Side-chain swaps in a minibinder against a DnaI N-terminal domain-containing protein

The target was the primosomal DnaI N-terminal domain-containing protein from Coprobacillaceae.

Target sequence: MMIKAGQILSFDKELENTRNQSLQELIKRQDIREFVEKNHLTKKALEDAWVDLLAYVDDHEPCLHCHGINECPKMNKGQQITLSYETYVHRDVKSCQYGLEKHENDQLLSRFHYNNMSTRLALISLKDMAAEAMNKKDASMMILTKQLIEYVNRPQTKGFLVCGGPNRTRIMAGMMNELARRGYEVGLCHVPTLMADVKASFNSNEDTSLVDLVKNIPYLLLDSVGEENVTNWSRDEVLAMILDYRILNELPTFMTSAYGFEDLETIYTNKYNDKREQLRAKNIVSKMKALCCEIIID

Starting binder sequence: SLTREETKAEVKKQFAQRWPAVMEEVYAKNSEATIQMILSELDSFIDDLVDLFFDEGLDYTIEEQVELVQVLARYLLRKYAQ

Structure prediction before any mutation:
């Protein structure tokens, strides 16, 4: 395509007029004026940057009415154009507040080596659980929160069995979240679901044992212990194997249950008034006591 | 506005001013050793509570903090009273 010289000059003049009109509108914005003043932009620098300034304004327009990253209409969700000046104006892209939050949550979630529960539970903040306990004036939860904060500040081999109350799982997930924030490798394991998943893995050609994965997690939460369908297999071959391995290797282990240790002995007795079953139930609970101190919340 | 250490001192002071009515009943029903253990736990808890408020930027008034300490004191008395 051959363009005549007069056509090129006419197009350049139209572009110059468009640029000048755009610049007059752009400098009405406070953020643009502040950028110009901060960097002492010359008239020439401003004219050379008009497309970059326009791109910045167009990028920020949807952010005036932001409803979070999930409803962001932009192609680059969670990102915003920034402007800088050295010799000339540069456009760069950085994470907005919500993009930064997502990135941090993704890093945090990578430290959950096993989670058969939920991403929502993995993201519960121990800080938020502490605030909730105080707002509700729930003394047992306030005390537990203090104990958990002390633990994460100085981790030890002995963990906790937390029983009672409606929020035991949420607060213990919050402690696991805090451990993960501090760089520890953690796991969230709902025991009834684990038993179903182990049983299902026998029906597949998987080379990796799920029990081997779970037992090796450095900091492990066993949620809802005693709430599974208790069988000799689940108690003596799955749970006992995990607990024995963790006792031997001194791996910090935490538990939640509707039941304290005394009630767990009854629950793990498969046949009522069977002496052998009572001994097997005492043995599994003895392993839990080796790993955990009991804490009852209201 | 108070500093972290001034807040700890003020919460302890206001709790102590409200404690005498409870303490008369408490001393009548509990050993001195039990009472000293509870007071030691409350002192440590006040420090931890105030530290949490400052570290997390929680906006609780001194009165609200003292109310939380009173809730905890009643719970501990119930827990350790035997």
């Amino acid at each position: 395509m051959m363009i005549k010289a007069g056509q090129i000059l006419s197009f350049d003049k139209e572009l110059e007029n468009t640029r000048n009109q755009s610049l007059q509108e752009l400098i009405k914005r406070q953020d643009i004026r502040e950028f110009v003043e901060k960097n002492h932009l010359t008239k020439k620098a401003l004219e050379d940057a008009w497309v970059d300034l326009l791109a910045y304004v167009d990028d920020h327009e949807p952010c005036l009415h932001c409803h979070g990253i999930n409803e962001c209409p932009k192609m680059n969700k969670g990102q915003q154009i920034t402007l800088s000046y050295e010799t000339y104006v540069h456009r760069d892209v950085k994470s907005c507040q919500y993009g930064l939050e997502k990135h941090e949550n993704d890093q945090l979630l990578s430290r959950f080596h096993y989670n058969n529960m939920s991403t929502r539970l993995a993201l519960i903040s121990l800080k938020d659980m502490a605030a909730e306990a105080m707002n509700k004036k729930d003394a047992s939860m306030m005390i537990l929160t203090k104990q958990l904060i002390e633990y994460v500040n100085r981790p030890q081999t002995k963990g906790f069995l937390v029983c009672g109350g409606p929020n035991r799982t949420r607060i213990m997930a919050g402690m696991m979240n805090e451990l993960a924030r501090r760089g520890y490798e953690v796991g969230l394991c709902h025991v009834p679901t684990l038993m179903a998943d182990v049983k299902a893995s026998f029906n597949s050609n998987e080379d990796t044992s799920l029990v081997d994965l779970v037992k090796n997690i450095p900091y492990l939460l066993l949620d809802s212990v005693g709430e599974e369908n208790v069988t000799n297999w689940s108690r003596d071959e799955v749970l006992a194997m995990i607990l024995d391995y963790r006792i031997l290797n001194e791996l910090p282990t935490f538990m939640t249950s509707a039941y304290g240790f005394e009630d767990l002995e009854t629950i793990y007795t498969n046949k009522y008034n069977d002496k052998r079953e009572q001994l097997r139930a005492k043995n599994i609970v003895s392993k839990m006591k080796a790993l955990c101190c009991e804490i009852i919340i209201d | 506005s108070l500093t972290r250490e001034e807040t700890k001192a003020e919460v302890k002071k206001q709790f102590a001013q409200r404690w005498p009515a409870v303490m008369e009943e408490v001393y009548a029903k509990n050993s001195e050793a039990t009472i000293q253990m509870i007071l030691s736990e409350l002192d440590s808890f006040i420090d931890d509570l105030v530290d949490l408020f400052f570290d997390e930027g929680l906006d609780y008034t001194i009165e609200e903090q003292v109310e939380l300490v009173q809730v905890l004191a009643r719970y501990l008395l119930r827990k350790y009273a035997q």

All structures and outcomes here were computed, and none was tested in the laboratory.

The starting binder served as the reference, the best design so far, on which each swap was made and judged. The first swap, Glu56→Asp in helix 2, shortened a side chain that lay against target Lys127 and formed a salt bridge with it. Predicted affinity stayed about the same. Aspartate kept both interactions, suggesting that either acid could reach the flexible lysine. The reference kept Glu56.

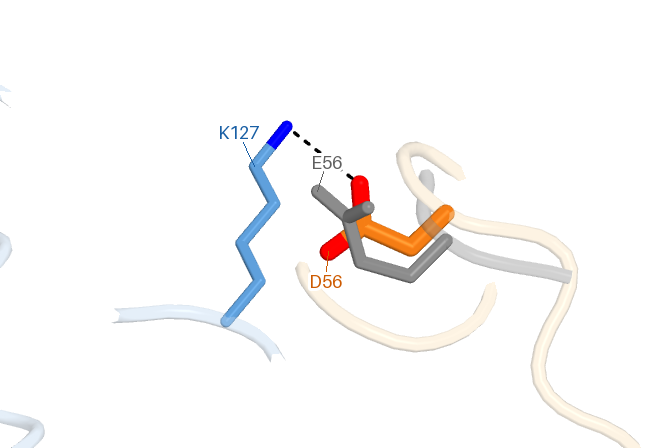
Glu56→Asp beside target Lys127, with the old side chain in gray, the new one in orange and the target's residues in blue. These views use one predicted model apiece and draw its polar contacts as dashes; the discussion ignores those that don't recur across predictions.

Leu68→Ile, in helix 3, changed the branching of a residue nestled against target Met134 and Met142. There was no appreciable change in predicted affinity, and leucine stayed. Isoleucine, equally large and nonpolar, met both methionines, although nearby contacts shifted and binder Glu56 lost its salt bridge.

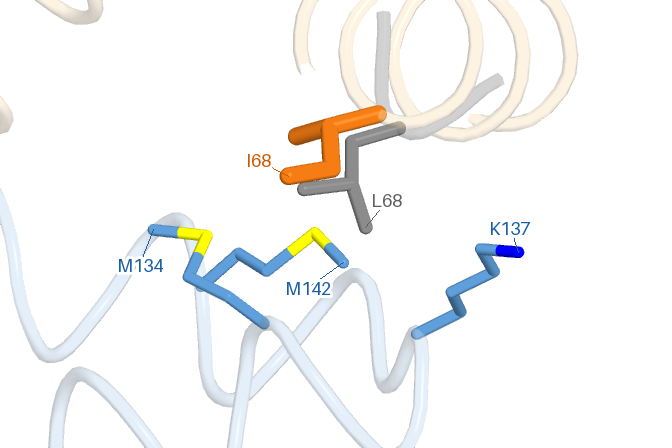
Leu68→Ile among target Met134, Lys137 and Met142.

In a binder loop, Tyr60→Phe removed the hydroxyl from a residue that hydrogen-bonded to target Asn135. Predicted affinity held steady, so the reference stood. The ring now rested on target Met134. Either the hydrogen bond was worth little or the new packing made up for it.

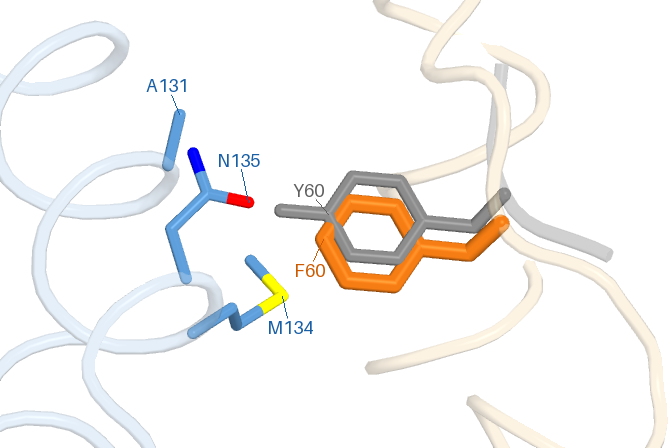
Tyr60→Phe near target Ala131, Met134 and Asn135.

Tyr75→Ile replaced a helix 3 ring that covered target Ala139, Ser140 and Ile143. Predicted affinity decreased sharply. The binder could no longer be placed reliably on the target, leaving no new contacts to interpret. Isoleucine probably could not span the surface that the broad ring had covered.

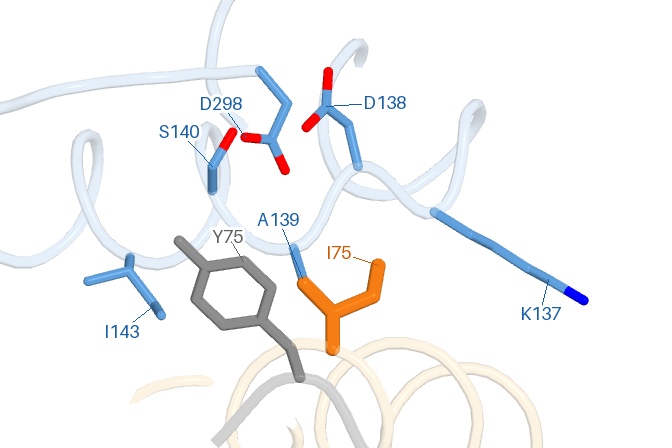
Tyr75→Ile laid onto the reference pose, with target Ala139, Ser140, Ile143 and their neighbors.

Glu67→Val, also in helix 3, exchanged the acid paired with target Lys137 for a small nonpolar residue. The result was a large decrease in predicted affinity, with no trustworthy bound arrangement. Loss of the salt bridge was the likely cause, perhaps compounded by valine's weak preference for helices.

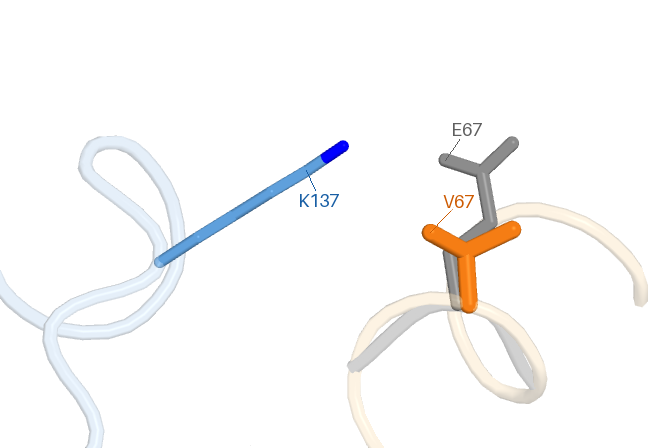
Glu67→Val superimposed on the reference pose beside target Lys137.

Leu52→Gly deleted a helix 2 side chain that leaned on target Met134. Predicted affinity decreased, and the binder's position became uncertain. Glycine offers no side chain for packing and loosens helices, and either effect could have contributed.

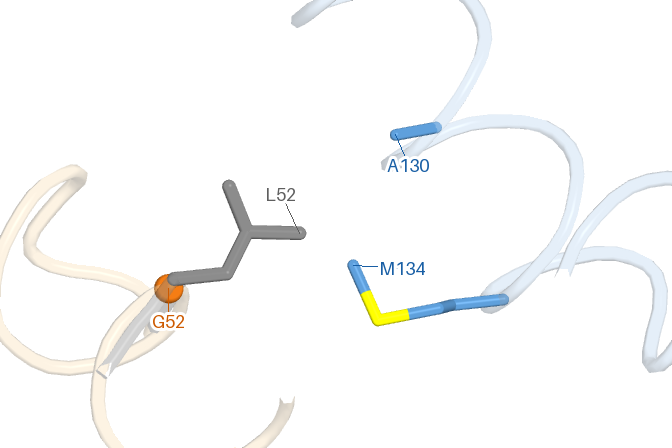
Leu52→Gly next to target Ala130 and Met134.

Leu72→Val trimmed a helix 3 residue in contact with target Ile143. Predicted affinity increased, and this design became the reference. Valine touched target Ala139 as well as Ile143, while binder Ser44 gained a hydrogen bond to target Lys146. The smaller side chain may have let the helix settle more snugly. The same hydrogen bond had appeared with Glu56→Asp to no benefit, so it was unlikely to be the whole explanation.

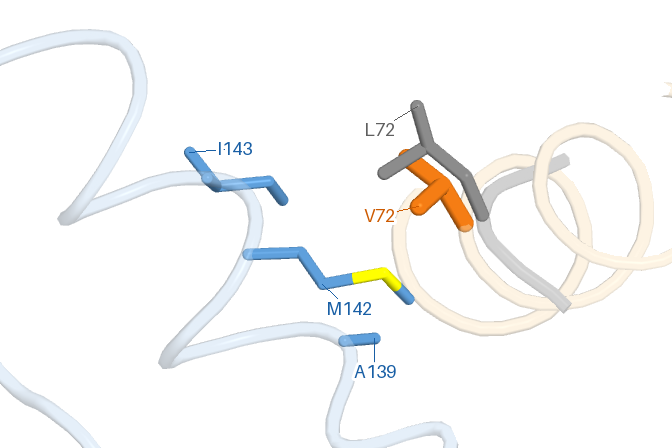
Leu72→Val with target Ala139, Met142 and Ile143.

With Val72 in place, Leu68→Val shortened the binder residue lying against target Met134 and Met142. Predicted affinity decreased steeply. Valine still reached both methionines. Binder Glu56 lost its salt bridge, but that had also happened with the tolerated isoleucine, so the contacts did not explain the difference. Possibly this position needed the bulk that leucine and isoleucine share.

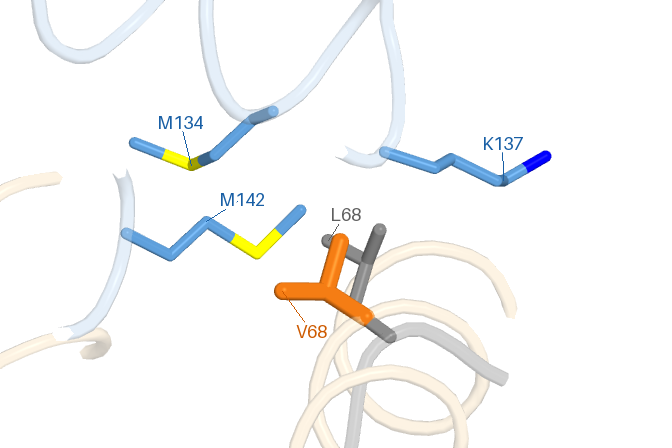
Leu68→Val among target Met134, Lys137 and Met142.

Asp48→Lys reversed a charge in helix 2, where the aspartate lay against target Lys146 in a salt bridge but also sat near the like-charged target Glu150. Predicted affinity decreased greatly, and no dependable complex emerged. Repulsion from target Lys146 plausibly outweighed any attraction to Glu150.

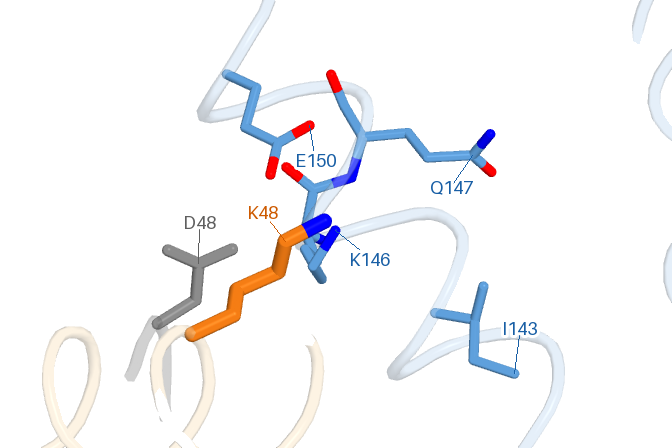
Asp48→Lys laid onto the reference pose, with target Ile143, Lys146, Gln147 and Glu150.

Leu49→Phe enlarged a helix 2 residue that touched target Met134. This left predicted affinity essentially unchanged, and the swap was not kept. The ring additionally reached target Met142 and Lys146, while binder Leu52 moved from target Met134 to Ile149. Packing seemed to have been redistributed more than improved.

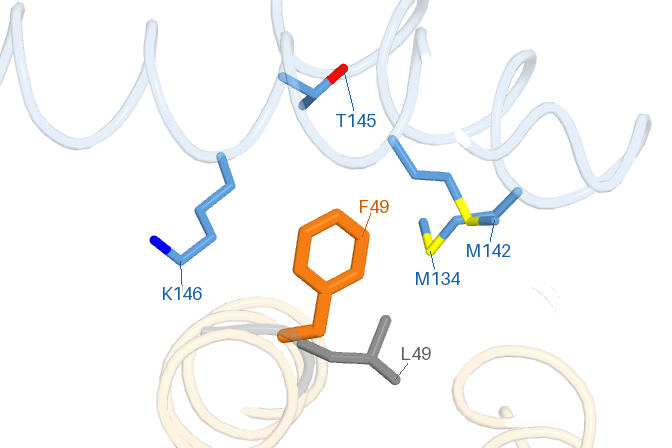
Leu49→Phe facing target Met134, Met142, Thr145 and Lys146.

Leu52→Ile reshaped another helix 2 partner of target Met134. The design roughly matched the reference in predicted affinity and did not replace it. Isoleucine retained that contact and added target Ile149, while binder Tyr60 lost its hydrogen bond. A nonpolar residue of the same size apparently served equally well.

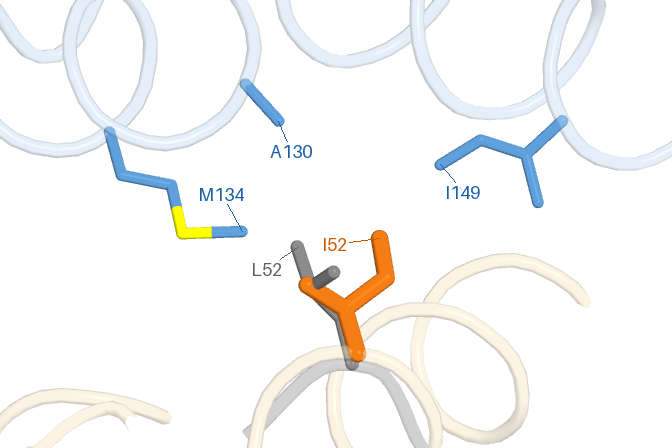
Leu52→Ile with target Ala130, Met134 and Ile149.

Glu67→His put a mostly neutral ring in place of the helix 3 acid that bridged to target Lys137. A decrease in predicted affinity followed. Histidine lay against the lysine without a salt bridge, and binder Val71 lost touch with that lysine. Together with Glu67→Val, this suggested that the negative charge mattered.

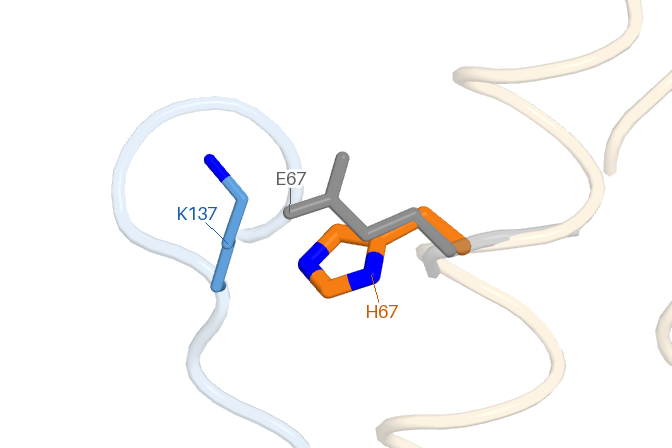
Glu67→His beside target Lys137.

Leu52→Phe introduced an aromatic ring where the helix 2 leucine met target Met134. Predicted affinity increased, making the design with Phe52 and Val72 the reference. The ring covered target Ala130 as well as Met134, although binder Tyr60 again lost its hydrogen bond. Taken together, glycine, leucine, isoleucine and phenylalanine suggested that this site rewarded more nonpolar surface.

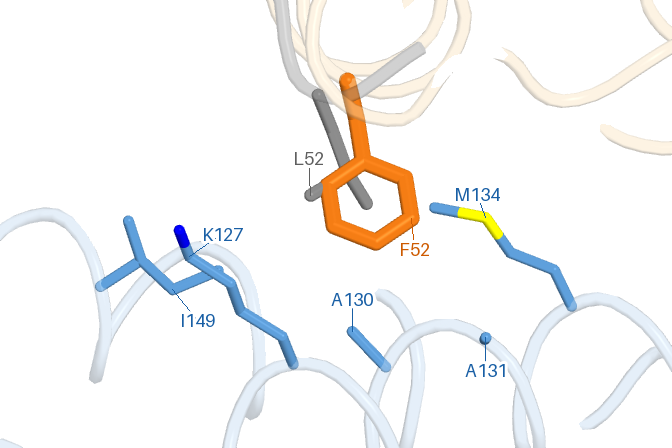
Leu52→Phe among target Lys127, Ala130, Ala131, Met134 and Ile149.

Val71→Trp placed the largest side chain at a helix 3 position resting on target Lys137. Predicted affinity showed a large decrease. Tryptophan still touched the lysine, but in helix 2, Leu49 and Phe52 came away from target Met134, and Glu56 lost its salt bridge and approached target Glu178. The bulky ring probably pushed the binder out of its seat.

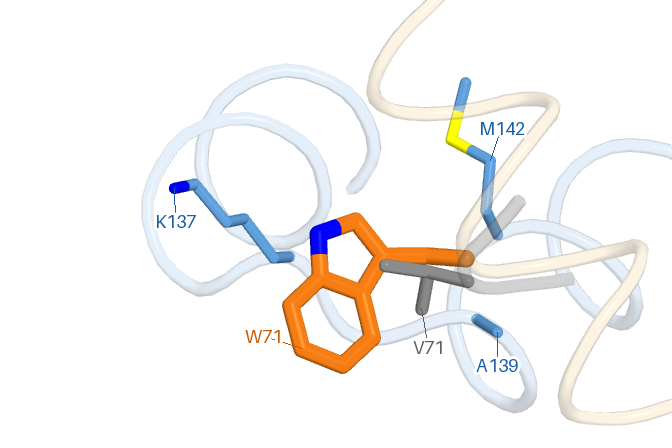
Val71→Trp near target Lys137, Ala139 and Met142.

Asp48→Phe removed the helix 2 charge that paired with target Lys146 and lay close to target Glu150. Predicted affinity increased, and Phe48 joined Phe52 and Val72 in the reference. The ring packed against target Met134, Lys146 and Ile149. Lysine has a long hydrocarbon stem, so its partner need not be an acid. Nonpolar packing, perhaps helped by relief of the repulsion from target Glu150, appeared to be worth more than the salt bridge.

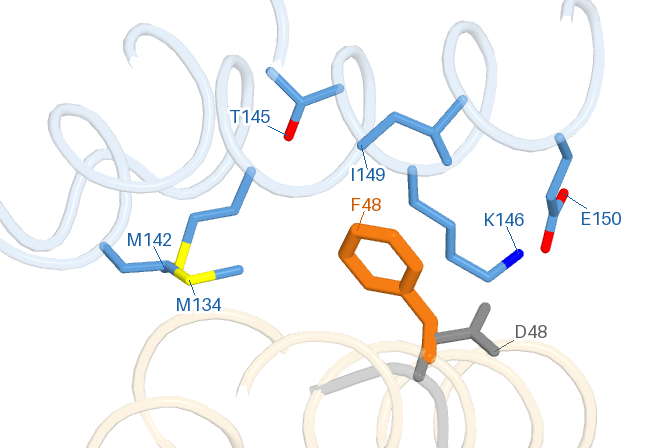
Asp48→Phe with target Met134, Met142, Thr145, Lys146, Ile149 and Glu150.

Leu49→Trp enlarged the adjacent binder residue, which was still in contact with target Met134. Predicted affinity decreased. Tryptophan reached target Ala130, Met134 and Met142, but binder Phe48 lost target Met134 and binder Phe52 lost target Lys127. The new ring may have crowded its neighbors, whereas the smaller phenylalanine had been tolerated here before those neighbors were aromatic.

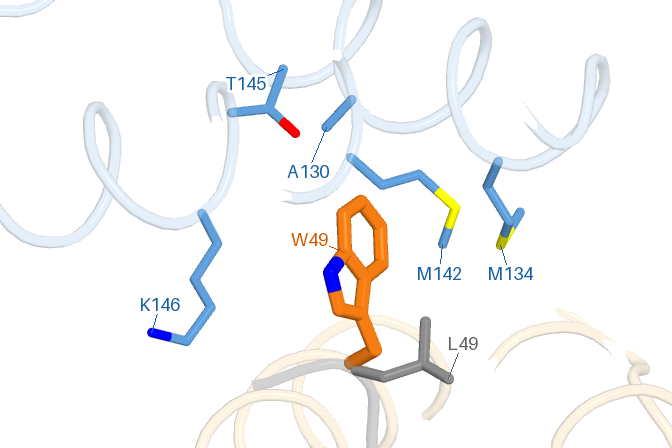
Leu49→Trp among target Ala130, Met134, Met142, Thr145 and Lys146.

Ser44→Tyr replaced a small helix 2 residue that hydrogen-bonded to target Lys146. Predicted affinity hardly moved, and serine was retained. Tyrosine only grazed the lysine, again suggesting that this hydrogen bond contributed little.

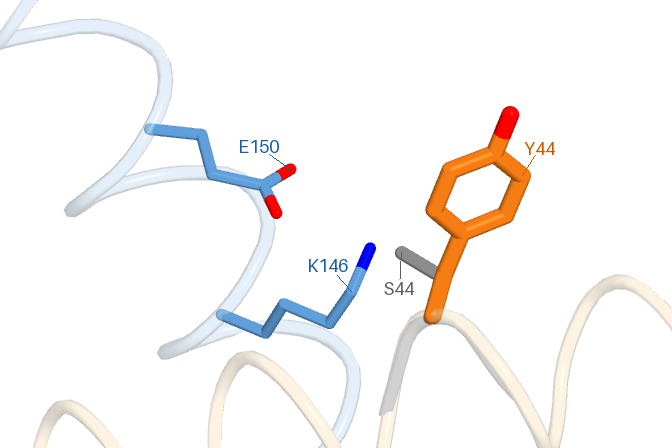
Ser44→Tyr near target Lys146 and Glu150.

The best design overall was Asp48→Phe/Leu52→Phe/Leu72→Val. Its predicted affinity was far above that of the starting binder, and its interface was modelled with confidence.

Final binder sequence: SLTREETKAEVKKQFAQRWPAVMEEVYAKNSEATIQMILSELDSFIDFLVDFFFDEGLDYTIEEQVELVQVVARYLLRKYAQ

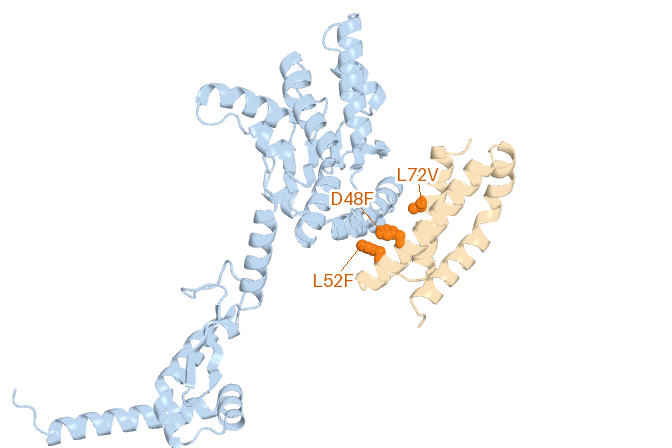
The whole final complex, with the target in pale blue, the binder in pale orange and the Asp48→Phe/Leu52→Phe/Leu72→Val side chains as orange spheres.

The predictions favored a binder with a nonpolar face centered on target Met134. In helix 2, that meant phenylalanines at positions 48 and 52, both reaching target Met134 and Ile149, with Leu49 and Phe53 also on that methionine and Phe45 on target Met142 and Lys146. In helix 3, size had to match the site: leucine or isoleucine at 68, compact valines at 71 and 72, and the broad Tyr75 ring over target Ala139, Ser140 and Ile143. Acids met the flanking target lysines, with glutamate at binder position 67 for Lys137 and either acid at 56 for Lys127. The hydrogen bonds from binder positions 44 and 60 seemed dispensable.

The predictions argued against a positive charge at binder position 48, loss of the acid at 67, smaller side chains at 52, 68 or 75, and tryptophan at 49 or 71. Added bulk appeared to help only where it covered nonpolar target surface without displacing the binder's other packing residues.